# Changes to a nanobody against a Streptomyces NPCBM/NEW2 domain-containing protein

The target is an NPCBM/NEW2 domain-containing protein from Streptomyces: MGSVDLRGRTYPQSVSLRVDRDTLPANDVEYSLGGSWKRFVATIGVSDDSPTGGSLTFELNGDNRILYMQQLSKGDPRELRFAVAGMQTLKLKVKFTRGEYYDNYSHGVWGDARLEK

The starting nanobody, numbered sequentially rather than by an antibody scheme, is: QVQLVESGGGVVQPGRSLRLSCAASGSTSLINTMGWYRQAPGKQRELVASIYVGNGITNYADSVKGRFTISRDNSKNTMYLQMNSLKPEDTAVYYCYALLLLPRSPYSVESYDYWGQGTQVTVSS

Structure prediction before any mutation:
């Protein structure tokens, strides 16, 4: 976890997932919730240091079902507050969707990602 | 808010079929994900099948894959679970589930989850 900027705003405790069209077109991280949490909160977006013109698909899965799926471009972050009560696992996924010619990579960011009771 | 009402449960012999229905009412245009969970006595509630409304992507627990089919009637706000080749281990209370998305602002989305009361499925010889 580390600091990342989305639309000029700093998110100091972020999960950043690198994807690459050719070598790593999708990336994810999975957490064990153990049924102990009520809410997942994050601001998602393509990092400011990613190439301009690309887009990524963000997917939030709880217990292997899709809770949210959205394609985002740089400069268009979204705040998420999602119910996860009773869930055992949570997966944060990013997939390369589109890039300009020669833009092979991007960072999909789950900014200030946290669980709440 | 939504209300979810399950129907179609019952007692059946192994190898038979049942079809569960879940009728949704209320703010149904906000429904983003629907699905079925089940809970057997002494066990944790587990996901059986889900459908993502926006693109129709479905997901199934490994234990039911190939035997159960989730579907949704877009015109009736009703979700179905076709359960074929039922086994004793499918015995459980089956709950309809819906996740609604509510925009808090143009830049922010919140979800809310809703559960039905459950319908009993018993597979017994």
């Amino acid at each position: 976890m580390g600091s990342v900027d989305l639309r000029g705003r700093t998110y100091p405790q972020s999960v950043s997932l690198r994807v690459d069209r050719d070598t790593l077109p999708a990336n994810d991280v999975e957490y064990s919730l153990g049924g102990s949490w009520k809410r997942f909160v994050a601001t998602i977006g393509v990092s400011d240091d990613s190439p301009t013109g690309g887009s990524l698909t963000f997917e939030l899965n709880g217990d292997n079902r899709i809770l949210y799926m959205q394609q985002l471009s740089k400069g268009d972050p979204r705040e998420l507050r999602f119910a996860v009560a009773g869930m055992q696992t949570l997966k944060l996924k990013v997939k390369f969707t589109r890039g300009e010619y020669y833009d092979n990579y991007s960072h999909g960011v789950w900014g200030d990602a946290r669980l709440e009771k | 808010q939504v209300q979810l009402v399950e129907s179609g449960g019952g007692v059946v012999q192994p190898g038979r079929s049942l079809r569960l229905s879940c009728a949704a009412s209320g703010s149904t245009s906000l429904i983003n994900t629907m699905g079925w969970y089940r809970q057997a006595p002494g066990k944790q509630r587990e996901l059986v099948a889900s459908i993502y409304v926006g693109n129709g992507i479905t997901n199934y627990a490994d234990s039911v894959k190939g035997r159960f089919t989730i579907s949704r009637d877009n015109s009736k706000n009703t979700m179905y679970l076709q359960m074929n080749s039922l086994k004793p281990e499918d015995t459980a209370v089956y709950y309809c589930y819906a996740l609604l998305l509510l925009p808090r602002s143009p830049y922010s989305v919140e979800s809310y989850d809703y559960w039905g009361q459950g319908t009993q499925v018993t597979v017994s010889s």

Every structure and every effect on binding described here comes from computation, not from an experiment.

## Ser108Arg

What happens when arginine replaces Ser108 in the binder's CDR3 loop? The variant ranks far lower than its parent, the best design so far, which here is the starting nanobody. The serine only grazes target Glu79, yet with arginine the binder cannot be placed reliably. Repulsion from nearby target Arg81 may contribute.

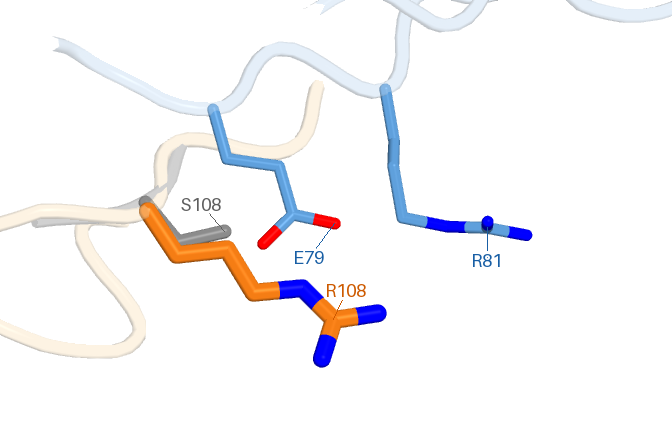
Ser108Arg, with the old side chain in gray, the new one in orange, and target Glu79 and Arg81 in blue. Dashes in these pictures mark polar contacts in a single prediction; the text counts only contacts that most of the models share.

## Ser111Trp

How does tryptophan fare in place of CDR3 Ser111? It is predicted to bind much worse. Ser111 pairs its backbone with that of target Arg81, rests against target Phe82 and hydrogen-bonds to the backbone of target Ala83. The variant has no dependable binding mode, plausibly because an indole ring cannot fit so close to the target strand.

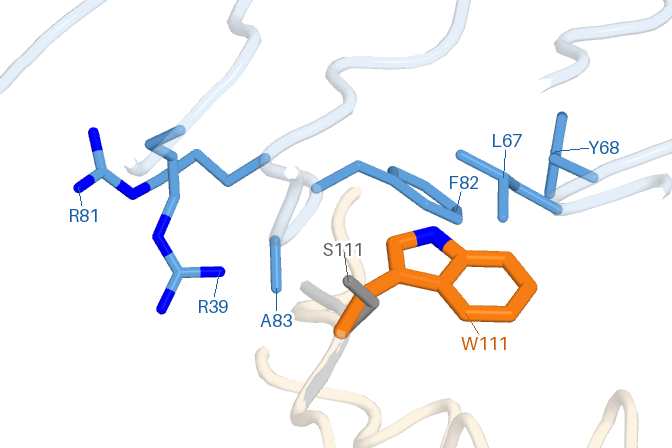
Ser111Trp laid onto the parent's pose, near target Arg81, Phe82 and Ala83.

## Leu101Gly

What follows from Leu101Gly in CDR3? The modelled interface deteriorates sharply. The leucine lies against target Tyr68 and Phe82, an aromatic surface suited to a nonpolar partner. Glycine has no side chain to cover it, which may be why the binder's placement becomes uncertain.

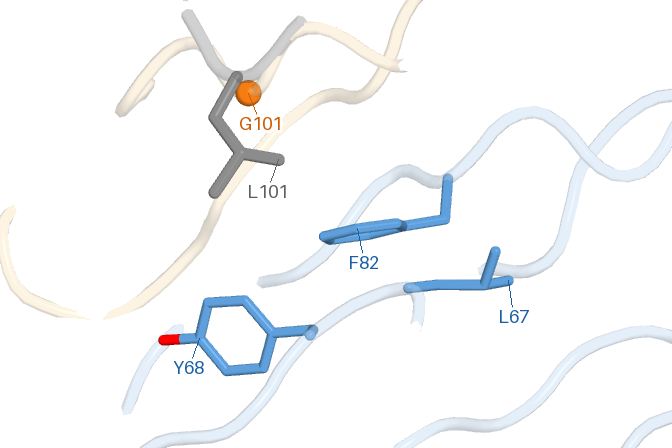
Leu101Gly laid onto the parent's pose, with target Leu67, Tyr68 and Phe82.

## Leu99Ile + Leu101Ser + Arg104Glu

What do these three CDR3 changes do together? The variant is expected to be a far weaker binder. In the parent, Leu99 contacts target Leu67, Leu101 covers target Tyr68 and Phe82, and Arg104 brushes target Arg81. No convincing complex emerges afterward. Lost hydrophobic contact is a reasonable guess, but the blame cannot be assigned to one change.

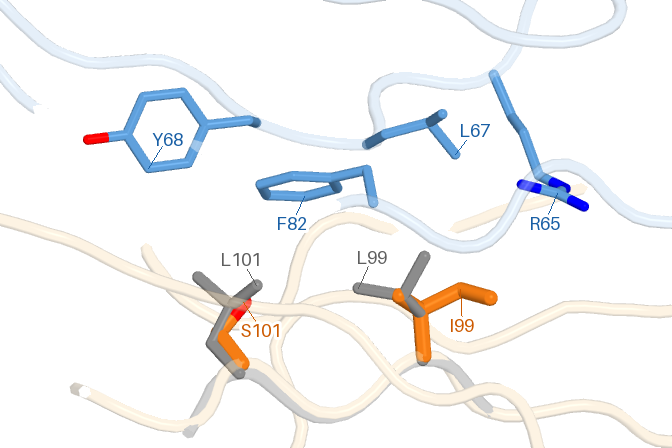
Leu99Ile and Leu101Ser laid onto the parent's pose, with target Arg65, Leu67, Tyr68 and Phe82.

## Arg104Asn

And if CDR3 Arg104 alone changes, to asparagine? This is predicted to diminish binding greatly. The arginine makes only marginal contact with target Arg81, yet the shorter, neutral asparagine leaves the binder without a trustworthy pose. The contacts do not explain this result.

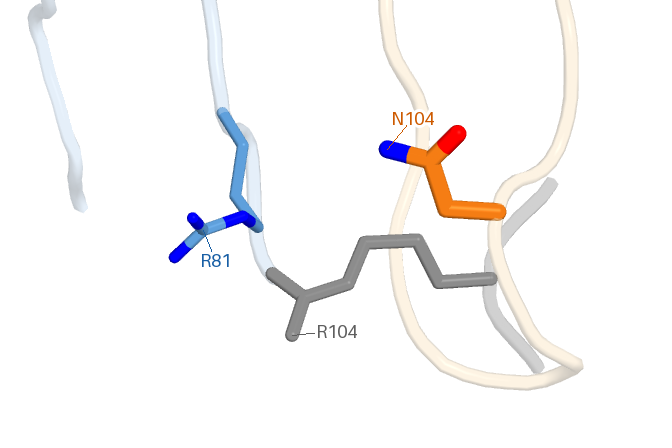
Arg104Asn beside target Arg81.

## Asn59Lys + Tyr97Ser + Leu101Ile

Where does Asn59Lys in CDR2, with Tyr97Ser and Leu101Ile in CDR3, leave the design? It ranks much lower. Binder Asn59 hydrogen-bonds to the backbone of target Asn64, Tyr97 both touches and hydrogen-bonds to target Arg65, and Leu101 meets the target's aromatic pair.

The new complex is too uncertain to read. Serine may not reach target Arg65, lysine may repel it, and isoleucine may fit the aromatics less well, but these effects cannot be separated.

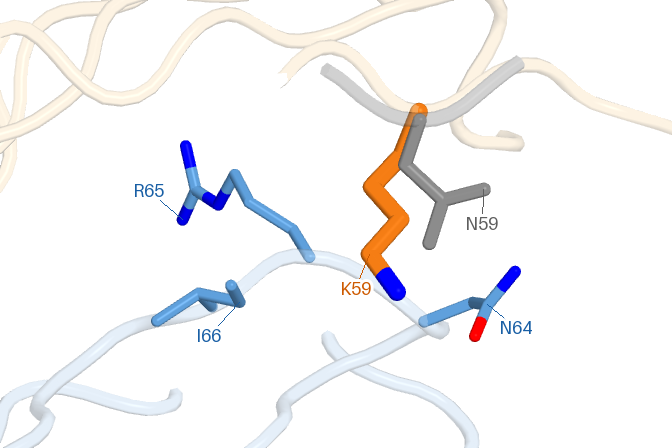
Asn59Lys with target Asn64, Arg65 and Ile66.

## Tyr107Arg

What does exchanging CDR3 Tyr107 for arginine do? The variant is predicted to bind better and becomes the parent. The backbone hydrogen bond with target Glu79 persists, and the new side chain also lies against target Arg7. This brings like charges together, but arginines can stack their flat guanidinium groups, so the added contact may outweigh the repulsion.

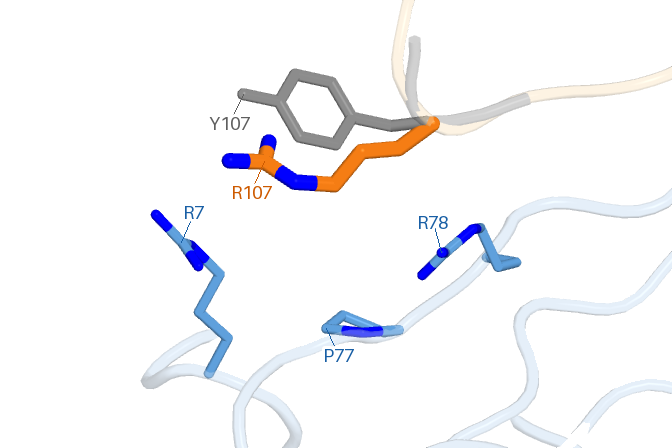
Tyr107Arg with target Arg7, Pro77 and Arg78.

## Thr33Phe

With Arg107 carried forward, how does Thr33Phe in CDR1 fare? The modelled interface deteriorates severely. Threonine's hydrogen bond to the backbone of target Ile66 gives way to ring contacts with target Arg65 and Ile66.

Elsewhere, binder Asn59 and Asp113 gain contacts with target Arg65 and Ala83, respectively. However, framework Tyr37 loses its hydrogen bond and packing with target Arg65, and binder Tyr52 leaves target Tyr68. The bulky ring seems to make room at its neighbors' expense.

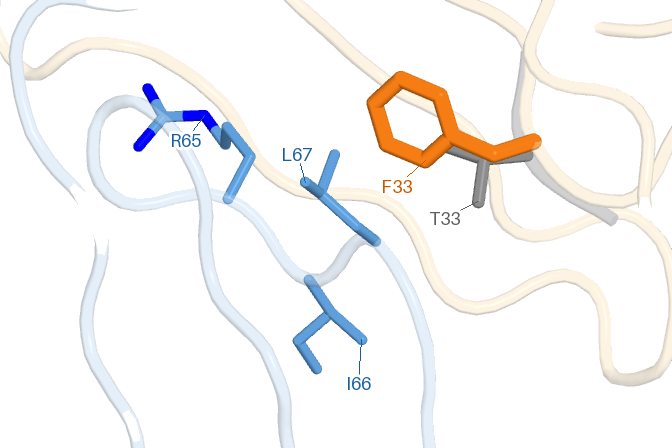
Thr33Phe with target Arg65, Ile66 and Leu67.

## Ser50Gln + Tyr52Phe + Ile57Phe

What comes of these three CDR2 changes? Together they are predicted to boost binding, and all join Arg107 in the new parent.

Whereas Ser50 touches target Arg65, the longer Gln50 contacts target Ile66 and hydrogen-bonds to its backbone. Phe52 stays against target Ile66 and Met69, but gives up tyrosine's contact with target Tyr68 and its hydrogen bond to the Met69 backbone. Phe57 keeps isoleucine's contact with target Ile66 and also reaches Met69.

Binder Asn59 now touches target Ile66 too, while binder Asn32 and Thr33 lose their hydrogen bonds to the target backbone. Fuller coverage of this nonpolar patch may outweigh the lost bonds, though no single change can take the credit.

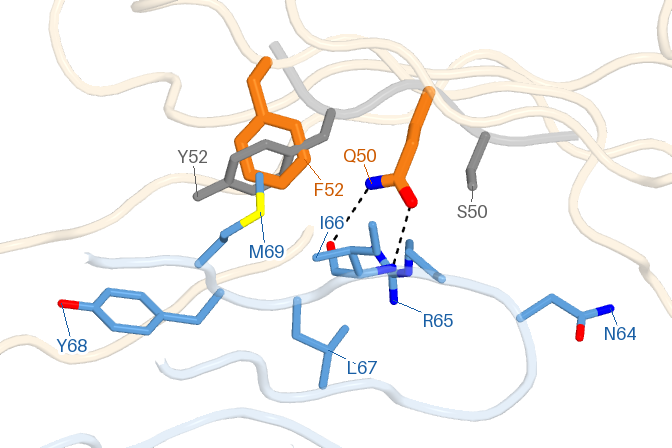
Tyr52Phe and Ser50Gln along target Asn64 through Met69.

## Thr33Phe + Asn55Leu + Ser111Thr

How does this parent respond to one change in each CDR? The result is expected to be a much weaker binder. Neither Thr33 nor Asn55 touches the target consistently, whereas Ser111 engages target Arg81, Phe82 and Ala83. Disturbing that site could explain why the variant cannot be docked with confidence, but the other changes may contribute.

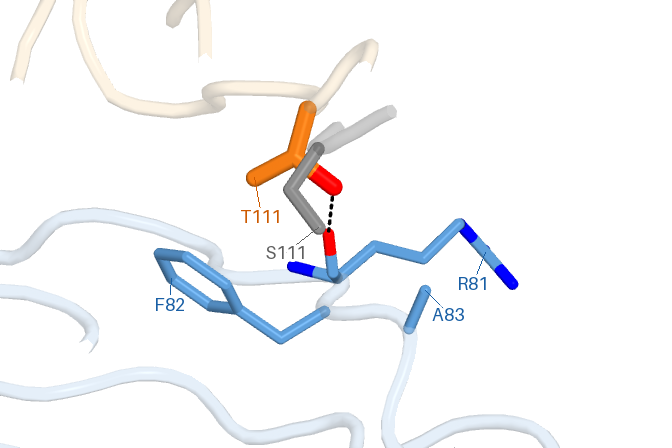
Ser111Thr with target Arg81, Phe82 and Ala83.

## Phe57Ile + Arg107Gly + Ser111Thr

What if CDR2 position 57 returns to isoleucine while CDR3 takes Arg107Gly and Ser111Thr? The variant ranks far lower. It removes the ring covering target Ile66 and Met69, deletes the side chain meeting target Arg7, and adds a methyl group near target Phe82. Its placement is unreliable, and any of the three could be responsible.

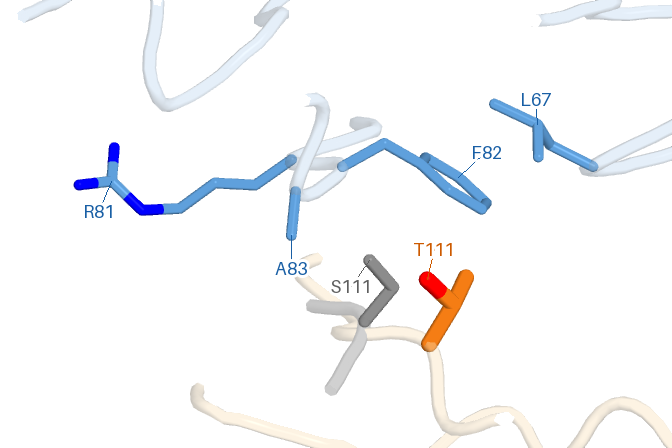
Ser111Thr with target Leu67, Arg81, Phe82 and Ala83.

## Ser108Arg

How does Ser108Arg fare in the current parent's CDR3? It is predicted to bind far worse. Here Ser108 touches and hydrogen-bonds to target Glu79. Arginine forms a salt bridge with that glutamate but sits near the positive target Arg81.

Binder Arg104 loses its own bridge to target Glu79, though it escapes the like charge of Arg81, and binder Leu99 leaves target Phe82. A new salt bridge from binder Glu110 to target Arg81 and a hydrogen bond from the binder's Ser111 backbone to target Arg39 apparently do not compensate. Arg108 seems to displace an existing partner of Glu79.

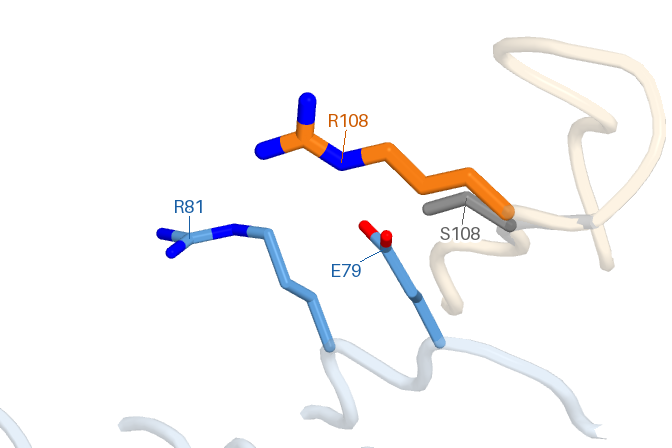
Ser108Arg with target Glu79 and Arg81.

## Ser111Thr

What does Ser111Thr in CDR3 do by itself? It is predicted to diminish binding drastically. Serine fits closely against target Arg81, Phe82 and Ala83, while threonine yields no credible complex. Threonine retains the hydroxyl, so its branching methyl group is the likely problem, consistent with the tryptophan result. This change could suffice to explain both earlier combinations containing it.

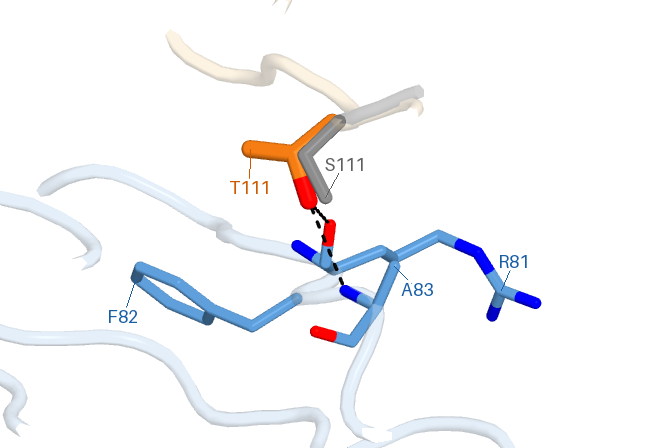
Ser111Thr beside target Arg81, Phe82 and Ala83.

## Gly54Asp

What is the effect of Gly54Asp in CDR2? The variant ranks about the same, and the parent is kept. Neither residue makes lasting contact with the target, so the added carboxylate probably faces solvent.

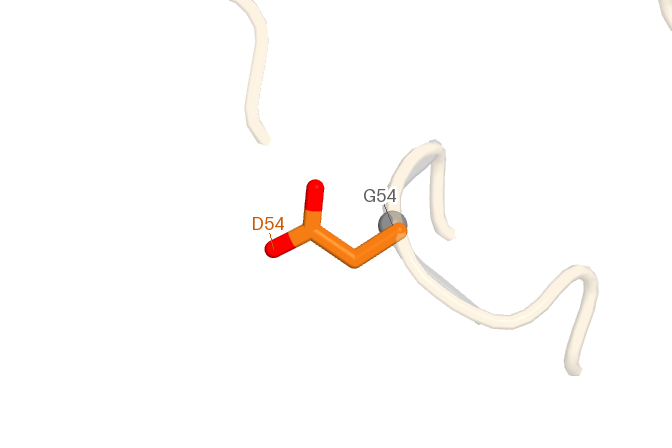
Gly54Asp, with no target residue close enough to be drawn.

## Thr33Phe

How does Thr33Phe in CDR1 behave alongside the altered CDR2? The modelled interface deteriorates greatly. Thr33 has no persistent target contact in this parent, and phenylalanine reaches target Ile66 and Leu67. Yet target Arg65 loses its hydrogen bond from binder Tyr37 and its packing with binder Tyr97. In both parents, the cost appears to be a disturbed hold on Arg65.

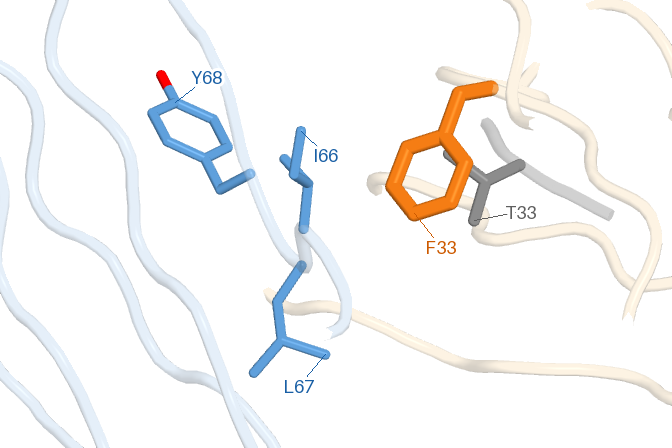
Thr33Phe with target Ile66, Leu67 and Tyr68.

## Thr33Phe + Pro103Arg + Arg107Gly

What happens when Thr33Phe is joined by Pro103Arg and Arg107Gly in CDR3? The variant is expected to be a far weaker binder. Of the original residues, only Arg107 contacts the target steadily, at Arg7 and Glu79, and the variant's own contacts cannot be established. Thr33Phe is costly alone, while removing a proline and adding a glycine may also loosen the loop.

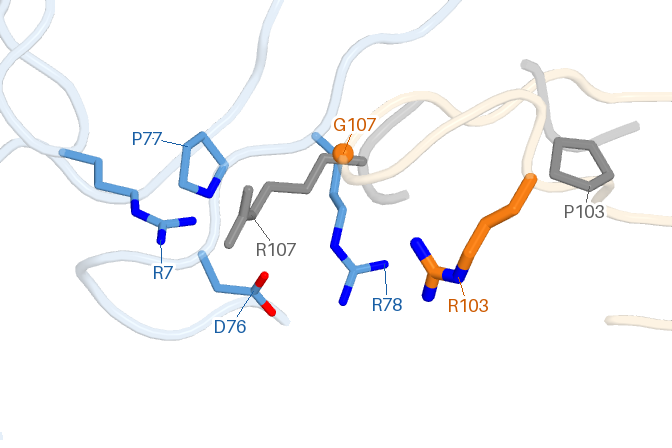
Arg107Gly and Pro103Arg with target Arg7, Asp76, Pro77 and Arg78.

## Ser50Gln + Tyr52Phe + Ile57Phe + Tyr107Arg

The best design carries these four changes and ranks far higher than the starting nanobody, with moderate confidence in its predicted interface. Its sequence is: QVQLVESGGGVVQPGRSLRLSCAASGSTSLINTMGWYRQAPGKQRELVAQIFVGNGFTNYADSVKGRFTISRDNSKNTMYLQMNSLKPEDTAVYYCYALLLLPRSPRSVESYDYWGQGTQVTVSS

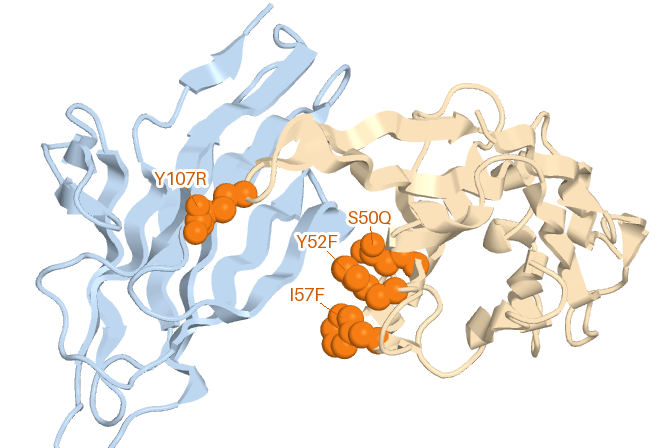
The final complex, with the target in pale blue, the binder in pale orange and the side chains that differ from the start as orange spheres.

## What this target wants from a binder

The predictions favor a CDR3 whose backbone, at positions 107, 109 and 111, pairs with the target strand at Glu79 and Arg81. They prefer small serines at binder positions 108 and 111 and arginines at 104 and 107, despite nearby positive charges on the target.

They also favor nonpolar cover, with binder Leu99 and Leu101 over target Leu67, Tyr68 and Phe82, and binder Phe52 and Phe57 over target Ile66 and Met69. The binder's polar Gln50 and Asn59 bond to the target backbone, while its Tyr37, Leu47 and Tyr97 surround target Arg65.

On the binder, the predictions argue against phenylalanine at 33, arginine at 108, branching or bulk at 111, and stripping the side chain from Leu101. Even a change that adds contacts can be predicted to weaken binding when it disturbs those of its neighbors.